# A helical minibinder against a LytR/AlgR family regulator

The starting design is a 64-residue, two-helix minibinder modelled against the strands and loops of a LytR/AlgR family response regulator transcription factor from Phaeodactylibacter.

Target: MKMVSLIPKSNNLRPIAPTTAFNLRRAKIALPTLEGYLFRPVASILYLRAEGNYTMIRFADGSQELICKTLSHVQGMLSQYPQFVRVHRSFTVNIERIDRYVRGKGGFVVMECGTEISVANSKKTHLATAVEQYFGARL

Starting design: NNEDQENAQFKRFSRWLARQLLQLVRRLRRRGLGSPEQIEQLERDYRRTKRRLAAAEAADAAAQ

The first helix makes most of the contacts. Its Phe13 and Trp16 lie across the target's strands around Met56, while its Arg27 and Arg31 pair with target Glu35. The second helix reaches target Tyr54 and Glu51. All structures and binding effects here are computed and would need confirming by experiment.

Swaps always refer to the binder, and they carry forward only when a design becomes the running best.

## Q5R

Binder Gln5, early in the first helix, grazes target Glu116. If the binder takes on Q5R, its predicted engagement is enhanced, making this the running best. Arginine forms a salt bridge with target Glu116 and a hydrogen bond to Ser118, probably thanks to its charge and reach.

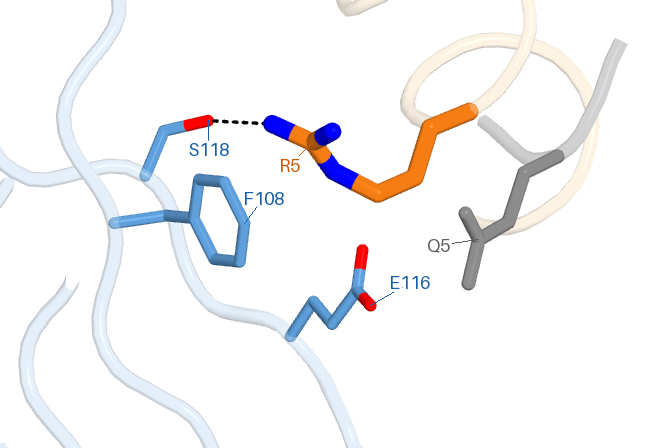
Q5R, with the old side chain gray, the new one orange, and target Phe108, Glu116 and Ser118 blue. Throughout, dashed lines are the polar contacts of just the one model drawn; the text counts only contacts that most of the models share.

## R5H, E6K, Q20N and L42K

Binder Arg5 pairs with target Glu116, Glu6 bonds to target Ser118, Gln20 brushes target Leu66, and Leu42 rests on target Leu34 and Tyr54. These swaps are predicted to hurt binding. The salt bridge and both bonds to target Ser118 disappear, and Lys42 trades target Leu34 for Cys68. Any of these losses could contribute.

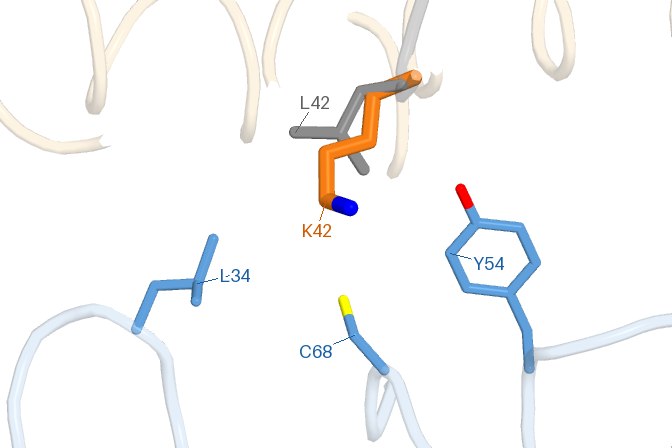
L42K beside target Leu34, Tyr54 and Cys68.

## R5Q and L24M

Binder Arg5 holds target Glu116 and Ser118, while Leu24 lies against target Glu35. Applied together, the swaps yield a far looser binder in the prediction. Met24 shifts to target Leu66 and Cys68, and Gln5 makes no lasting contact. Undoing the earlier gain probably explains part of the drop.

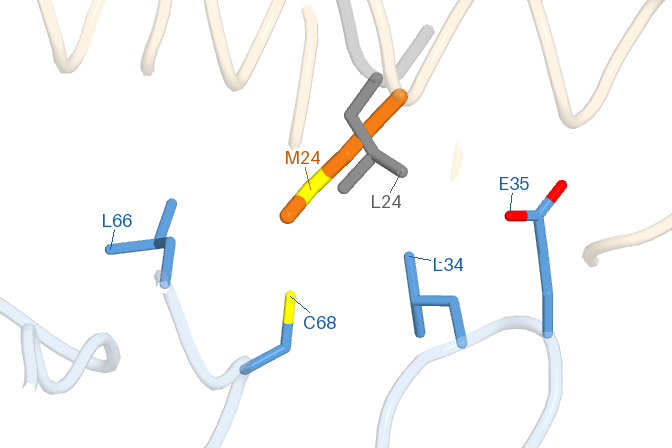
L24M among target Leu34, Glu35, Leu66 and Cys68.

## R29K and D60S

Binder Arg29 and Asp60, one on each helix, have no stable target partner. This design should bind about as avidly as the running best, which stays. Neither replacement engages the target, a likely reason for the unchanged prediction.

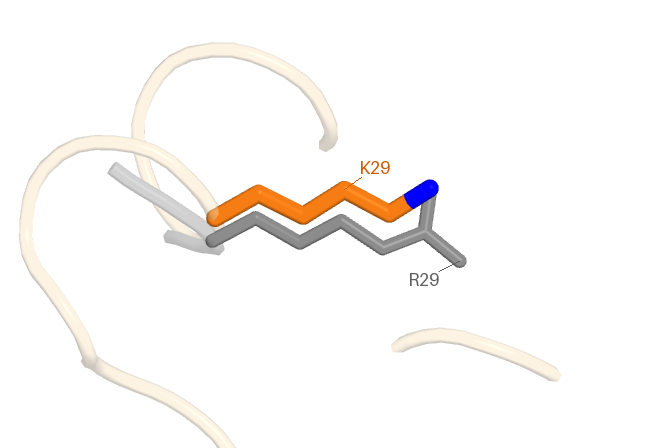
R29K, with no target residue close enough to show.

## F10E and L21Q

Binder Phe10 skims target Arg49, and Leu21 sits against target Tyr54. The modelled variant looks like a worse binder. Glu10 gains a salt bridge to target Arg49, but Gln21 only brushes target Tyr54 and Leu66. The lost hydrophobic packing may outweigh the new pair.

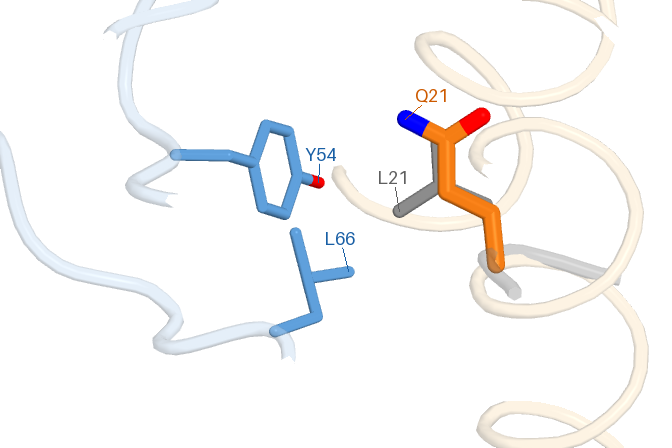
L21Q near target Tyr54 and Leu66.

## L24N, L28F, R31Y and Q41V

Binder Leu24, Leu28 and Arg31 hold the target's Leu34–Glu35 loop, while Gln41 grazes target Tyr54. With these swaps, predicted engagement is impaired. Asn24 and Phe28 meet target Leu34 and Val41 stays marginal, but target Glu35 loses binder positions 24, 31 and 33. That loss, which includes a salt bridge, is a plausible cause.

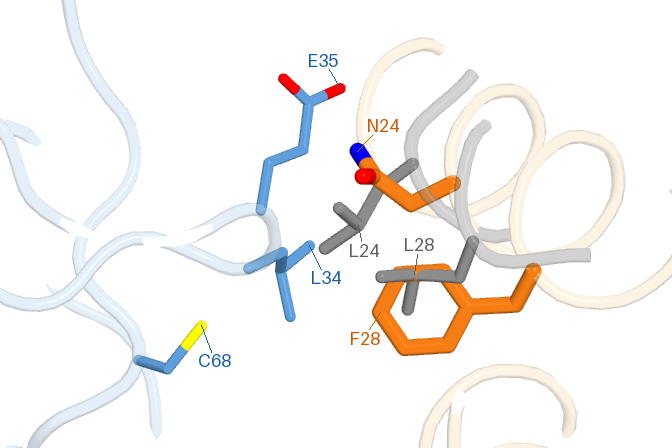
L24N and L28F by target Leu34, Glu35 and Cys68.

## F13I, L21M, L28M and L33M

Binder Phe13 spans target Arg49, Glu51 and Met56, and the three leucines meet target Tyr54, Leu34 and Glu35, respectively. The swaps are expected to hurt binding badly. The methionines keep those partners, but Ile13 reaches only target Arg49, and binder Arg52 loses target Glu51. This suggests the broad ring matters, though its removal is not isolated.

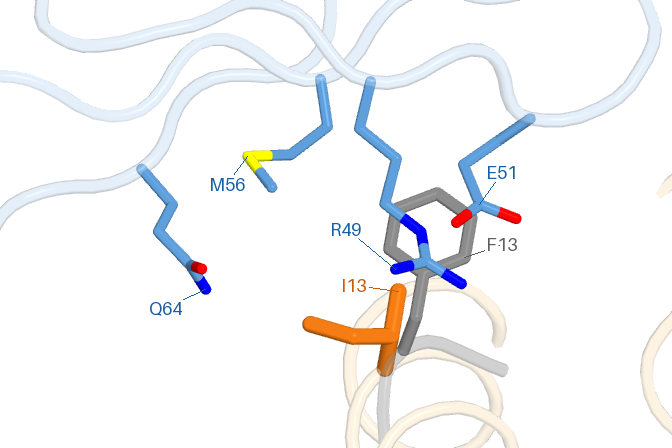
F13I facing target Arg49, Glu51 and Met56.

## L21I

Binder Leu21 leans on target Tyr54. L21I yields a binder predicted to be roughly equivalent to the running best, so leucine stays. Isoleucine meets the same ring, suggesting that either branched hydrophobic shape fits.

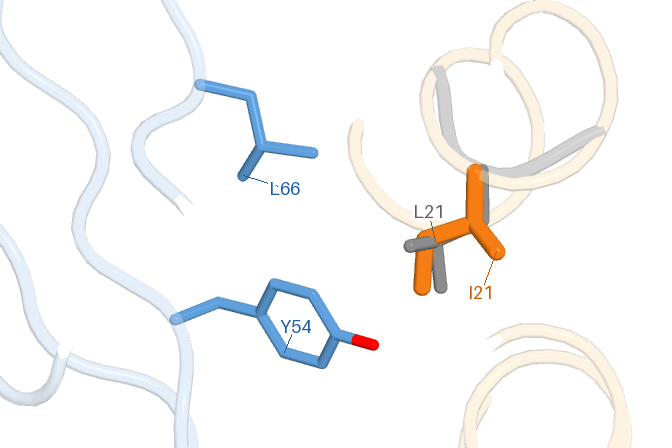
L21I next to target Tyr54 and Leu66.

## N2H, F13Y, L42K and R52Y

Binder Asn2 skims target Gly106 and Ser118, Phe13 and Arg52 share target Glu51, and Leu42 covers target Leu34 and Tyr54. This design is expected to bind less avidly than the running best.

His2 gains hydrogen bonds to target Glu116 and Ser118, and Tyr13 keeps the ring's contacts. However, Lys42 scarcely reaches target Tyr54, Tyr52 disengages, and target Glu35 loses three partners, including binder Arg31. Two broken salt bridges may help outweigh the gains.

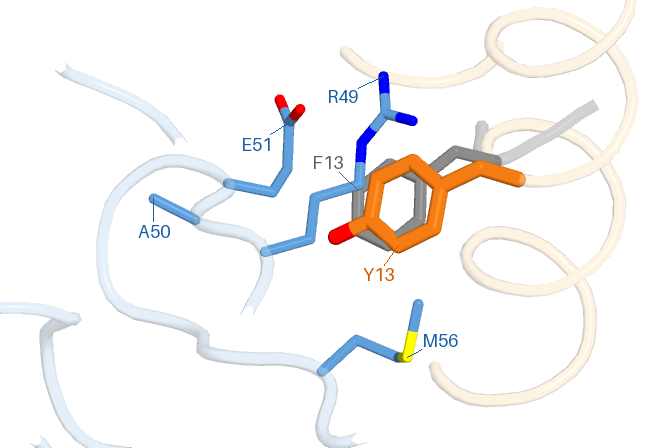
F13Y over target Arg49, Glu51 and Met56.

## E6L, L24A, R31Y and Q38N

Binder Glu6 bonds to target Ser118, Leu24 and Arg31 hold target Glu35, and Gln38 brushes target Leu34. The modelled variant looks like a much worse binder. Ala24 meets target Leu34, but the other replacements find no partner, and binder Leu28 and Leu33 lose their packing. Releasing much of this loop is probably costly.

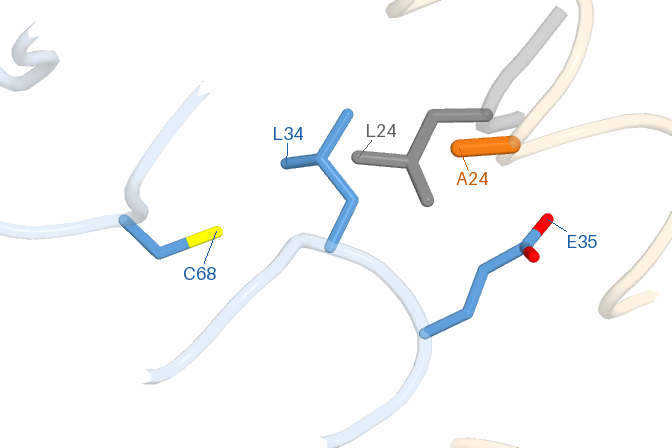
L24A near target Leu34, Glu35 and Cys68.

## L24I

Binder Leu24 rests against target Glu35. If the binder takes on L24I, engagement is predicted to weaken. Isoleucine loses that contact and only grazes target Leu34 and Leu66. The two side chains are equal in size, so branching nearer the backbone probably spoils the fit.

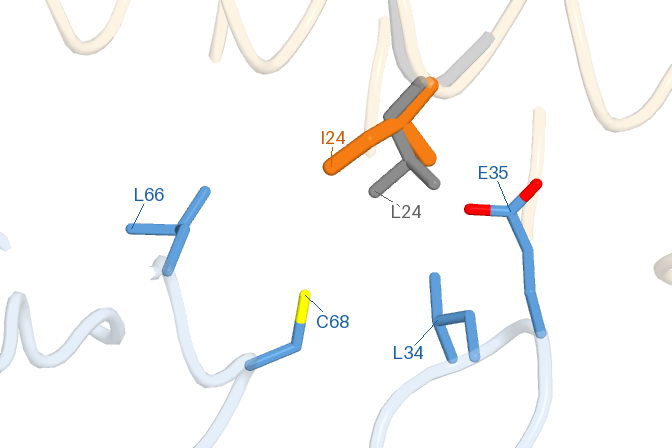
L24I among target Leu34, Glu35, Leu66 and Cys68.

## Q38H, D45N, R48K and R52S

On the binder's second helix, Gln38 skims target Leu34, Asp45 hydrogen-bonds to target Tyr54, Arg48 has no regular partner, and Arg52 pairs with target Glu51. These swaps severely hurt predicted binding. The design cannot be placed reliably, so its contacts offer no explanation, though altering two polar anchors may contribute.

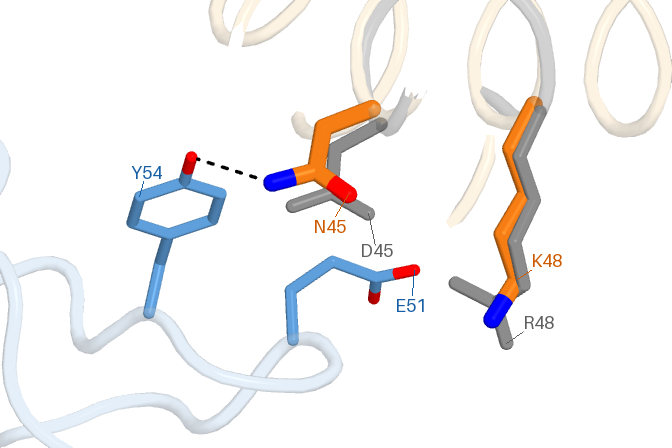
D45N and R48K with target Glu51 and Tyr54.

## L28I and L33I

Binder Leu28 touches target Leu34, and Leu33, between the helices, touches target Glu35. The swaps yield about the same computed affinity and are not kept. Ile28 makes lighter contact, but Ile33 retains its partner and binder Leu24 picks up target Leu34, perhaps compensating.

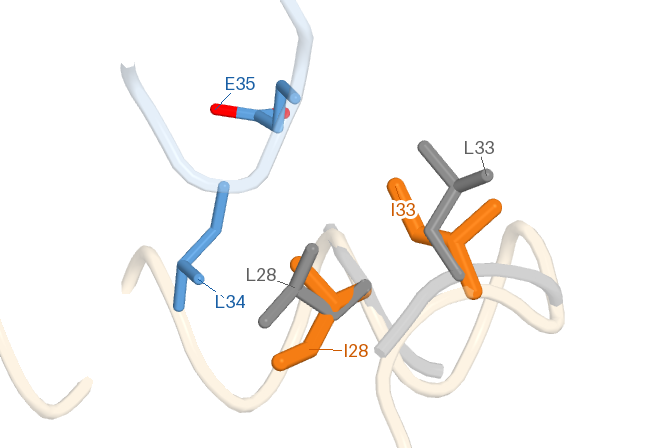
L28I and L33I beside target Leu34 and Glu35.

## F13R and L24W

Binder Phe13 covers target Arg49, Glu51 and Met56, and Leu24 meets target Glu35. This design is expected to bind far less avidly. Trp24 spreads widely, reaching target Tyr54 and Leu66, but Arg13 puts positive charge beside target Arg49, and binder Leu33 and Arg52 lose their contacts. Repulsion, lost ring packing and tryptophan's bulk could all contribute.

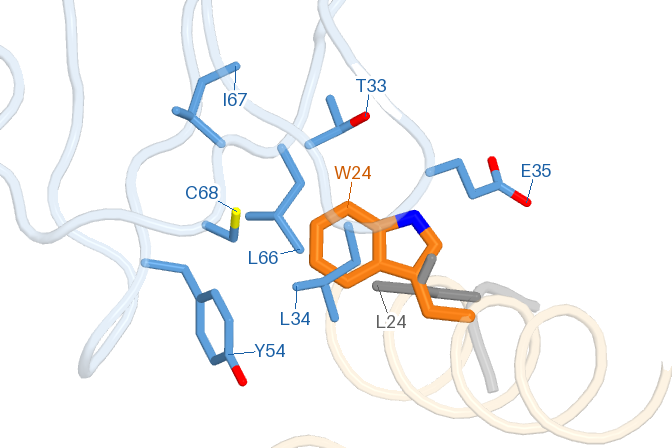
L24W amid target Leu34, Glu35, Tyr54, Leu66 and Cys68.

## N2R and F10R

Binder Asn2 lightly touches target Gly106 and Ser118, as Phe10 does target Arg49. The modelled variant looks like a better binder and becomes the running best. Arg2 lies on target Phe108, pairs with Glu116 and hydrogen-bonds to Ser118, while binder Arg10 stays peripheral. The new contacts are a plausible cause, although neither swap is tested alone.

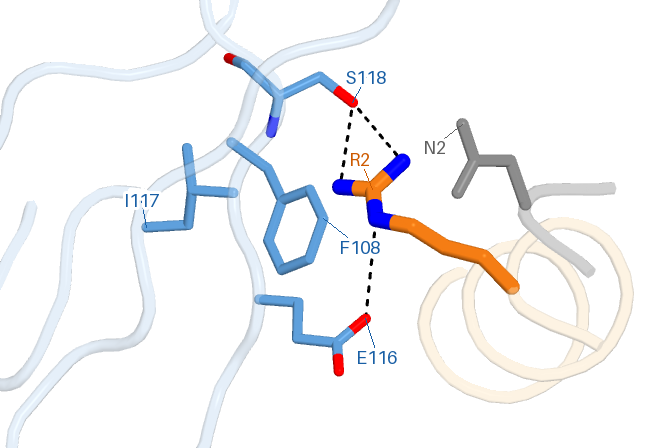
N2R near target Phe108, Glu116 and Ser118, with the old binder laid onto the new pose.

## R52K and A56S

Binder Arg52 pairs with target Glu51, while Ala56 sits outside the interface. With these swaps, predicted engagement is preserved, and the running best stays. Lys52 keeps the salt bridge and Ser56 adds no contact, so either positive side chain seems adequate at position 52.

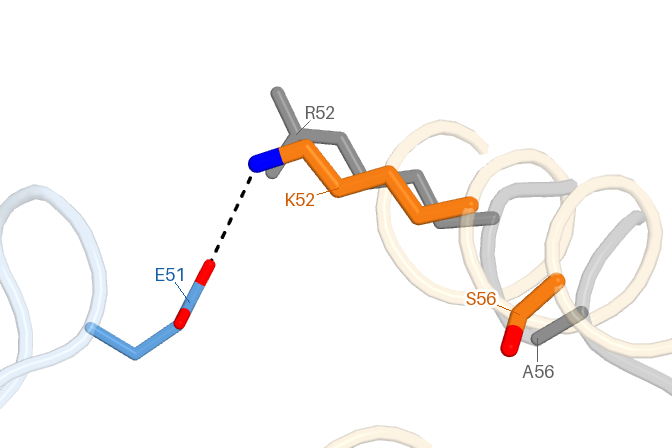
R52K and A56S with target Glu51.

## R5K, W16L, L21F and R27K

Binder Arg5 and Arg27 pair with target Glu116 and Glu35, Leu21 meets target Tyr54, and Trp16 spans target Met56 and Gln64 through Leu66. The swaps greatly hurt predicted binding.

Lys5 keeps its salt bridge and Phe21 adds target Leu66. However, the smaller Leu16 loses target Glu65 and Leu66, and Lys27 loses its bridge. Both losses may matter.

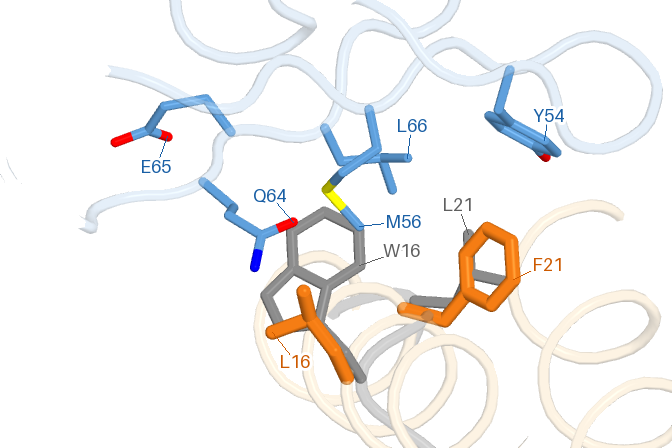
W16L and L21F against target Tyr54, Met56, Gln64, Glu65 and Leu66.

## R5K, F13W, L33I and Q41S

Binder Arg5 pairs with target Glu116, Phe13 covers the patch around target Glu51, Leu33 meets target Glu35, and Gln41 skims target Tyr54. Together, the swaps yield a far looser modelled binder.

Lys5 and Ser41 keep similar contacts, and Trp13 adds a hydrogen bond to target Glu51. Ile33 leaves target Glu35, and binder Gln9 loses a bond to the backbone of target Glu116. These modest shifts do not readily explain so large a drop.

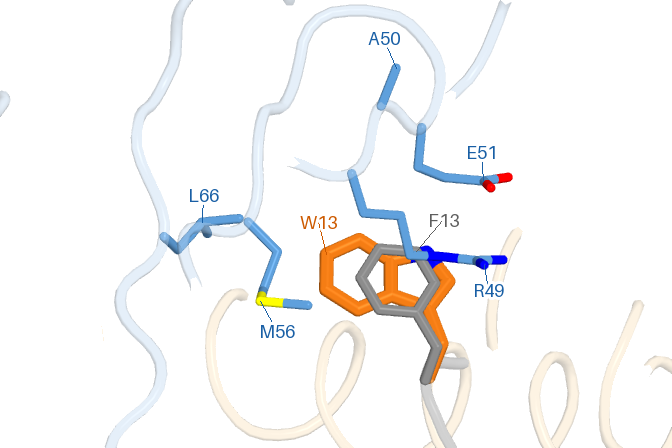
F13W by target Arg49, Glu51, Met56 and Leu66.

## R2H, S14L, Q20A and R52K

Binder Arg2 engages target Phe108, Glu116 and Ser118, Ser14 lacks a partner, Gln20 rests on target Leu66, and Arg52 pairs with target Glu51. This design is expected to bind more avidly and becomes the running best.

His2 keeps all three partners, hydrogen-bonding to the polar two, and Leu14 gains packing against target Glu51. Ala20 and Lys52 retain their contacts, while target Leu66 exchanges binder Leu17 for Leu21. Added packing and the helix-forming tendency of leucine and alanine may help, but no single swap can be credited.

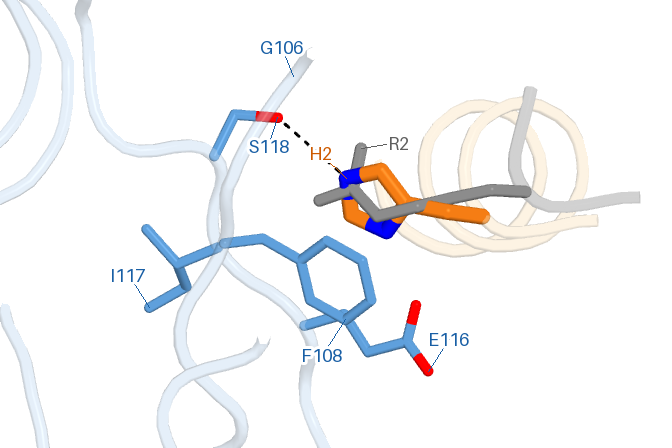
R2H beside target Phe108, Glu116 and Ser118.

## The design with N2H, Q5R, F10R, S14L, Q20A and R52K

The overall best is predicted to bind far better than the start, and its interface is modelled with confidence.

Final design: NHEDRENAQRKRFLRWLARALLQLVRRLRRRGLGSPEQIEQLERDYRRTKRKLAAAEAADAAAQ

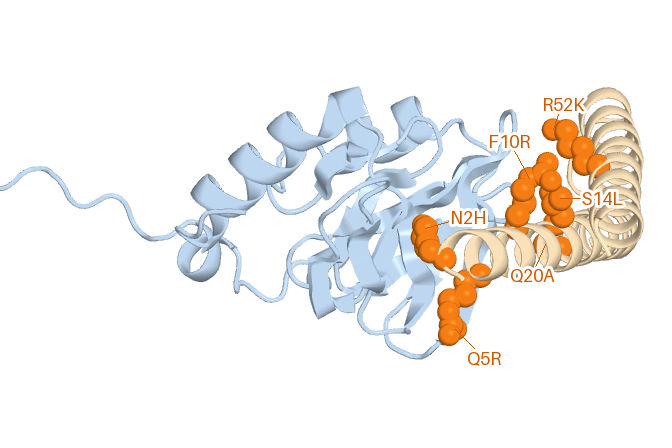
The whole final complex, with the target pale blue, the binder pale orange and side chains that differ from the start as orange spheres.

## What this target wants

The predictions favor hydrogen-bond donors and positive charge near target Glu116 and Ser118, supplied by binder Arg5 and histidine or arginine at position 2. Across the strands, they favor binder Phe13 and Trp16, although these are only changed alongside other swaps. Leucine or isoleucine suits binder position 21, and Leu14 and Ala20 belong to the best combination.

At the target's Leu34–Glu35 loop, the favored binder has Leu24, aliphatic residues at 28 and 33, and salt bridges from Arg27 and Arg31. Its second helix keeps Leu42 and Asp45 against target Tyr54, with arginine or lysine at 52 for target Glu51.

The predictions argue against reshaping binder Leu24 and, less directly, against replacing the two central aromatics, putting polar residues at 21 or 42, or stripping target Glu35 and Glu51 of their positive partners.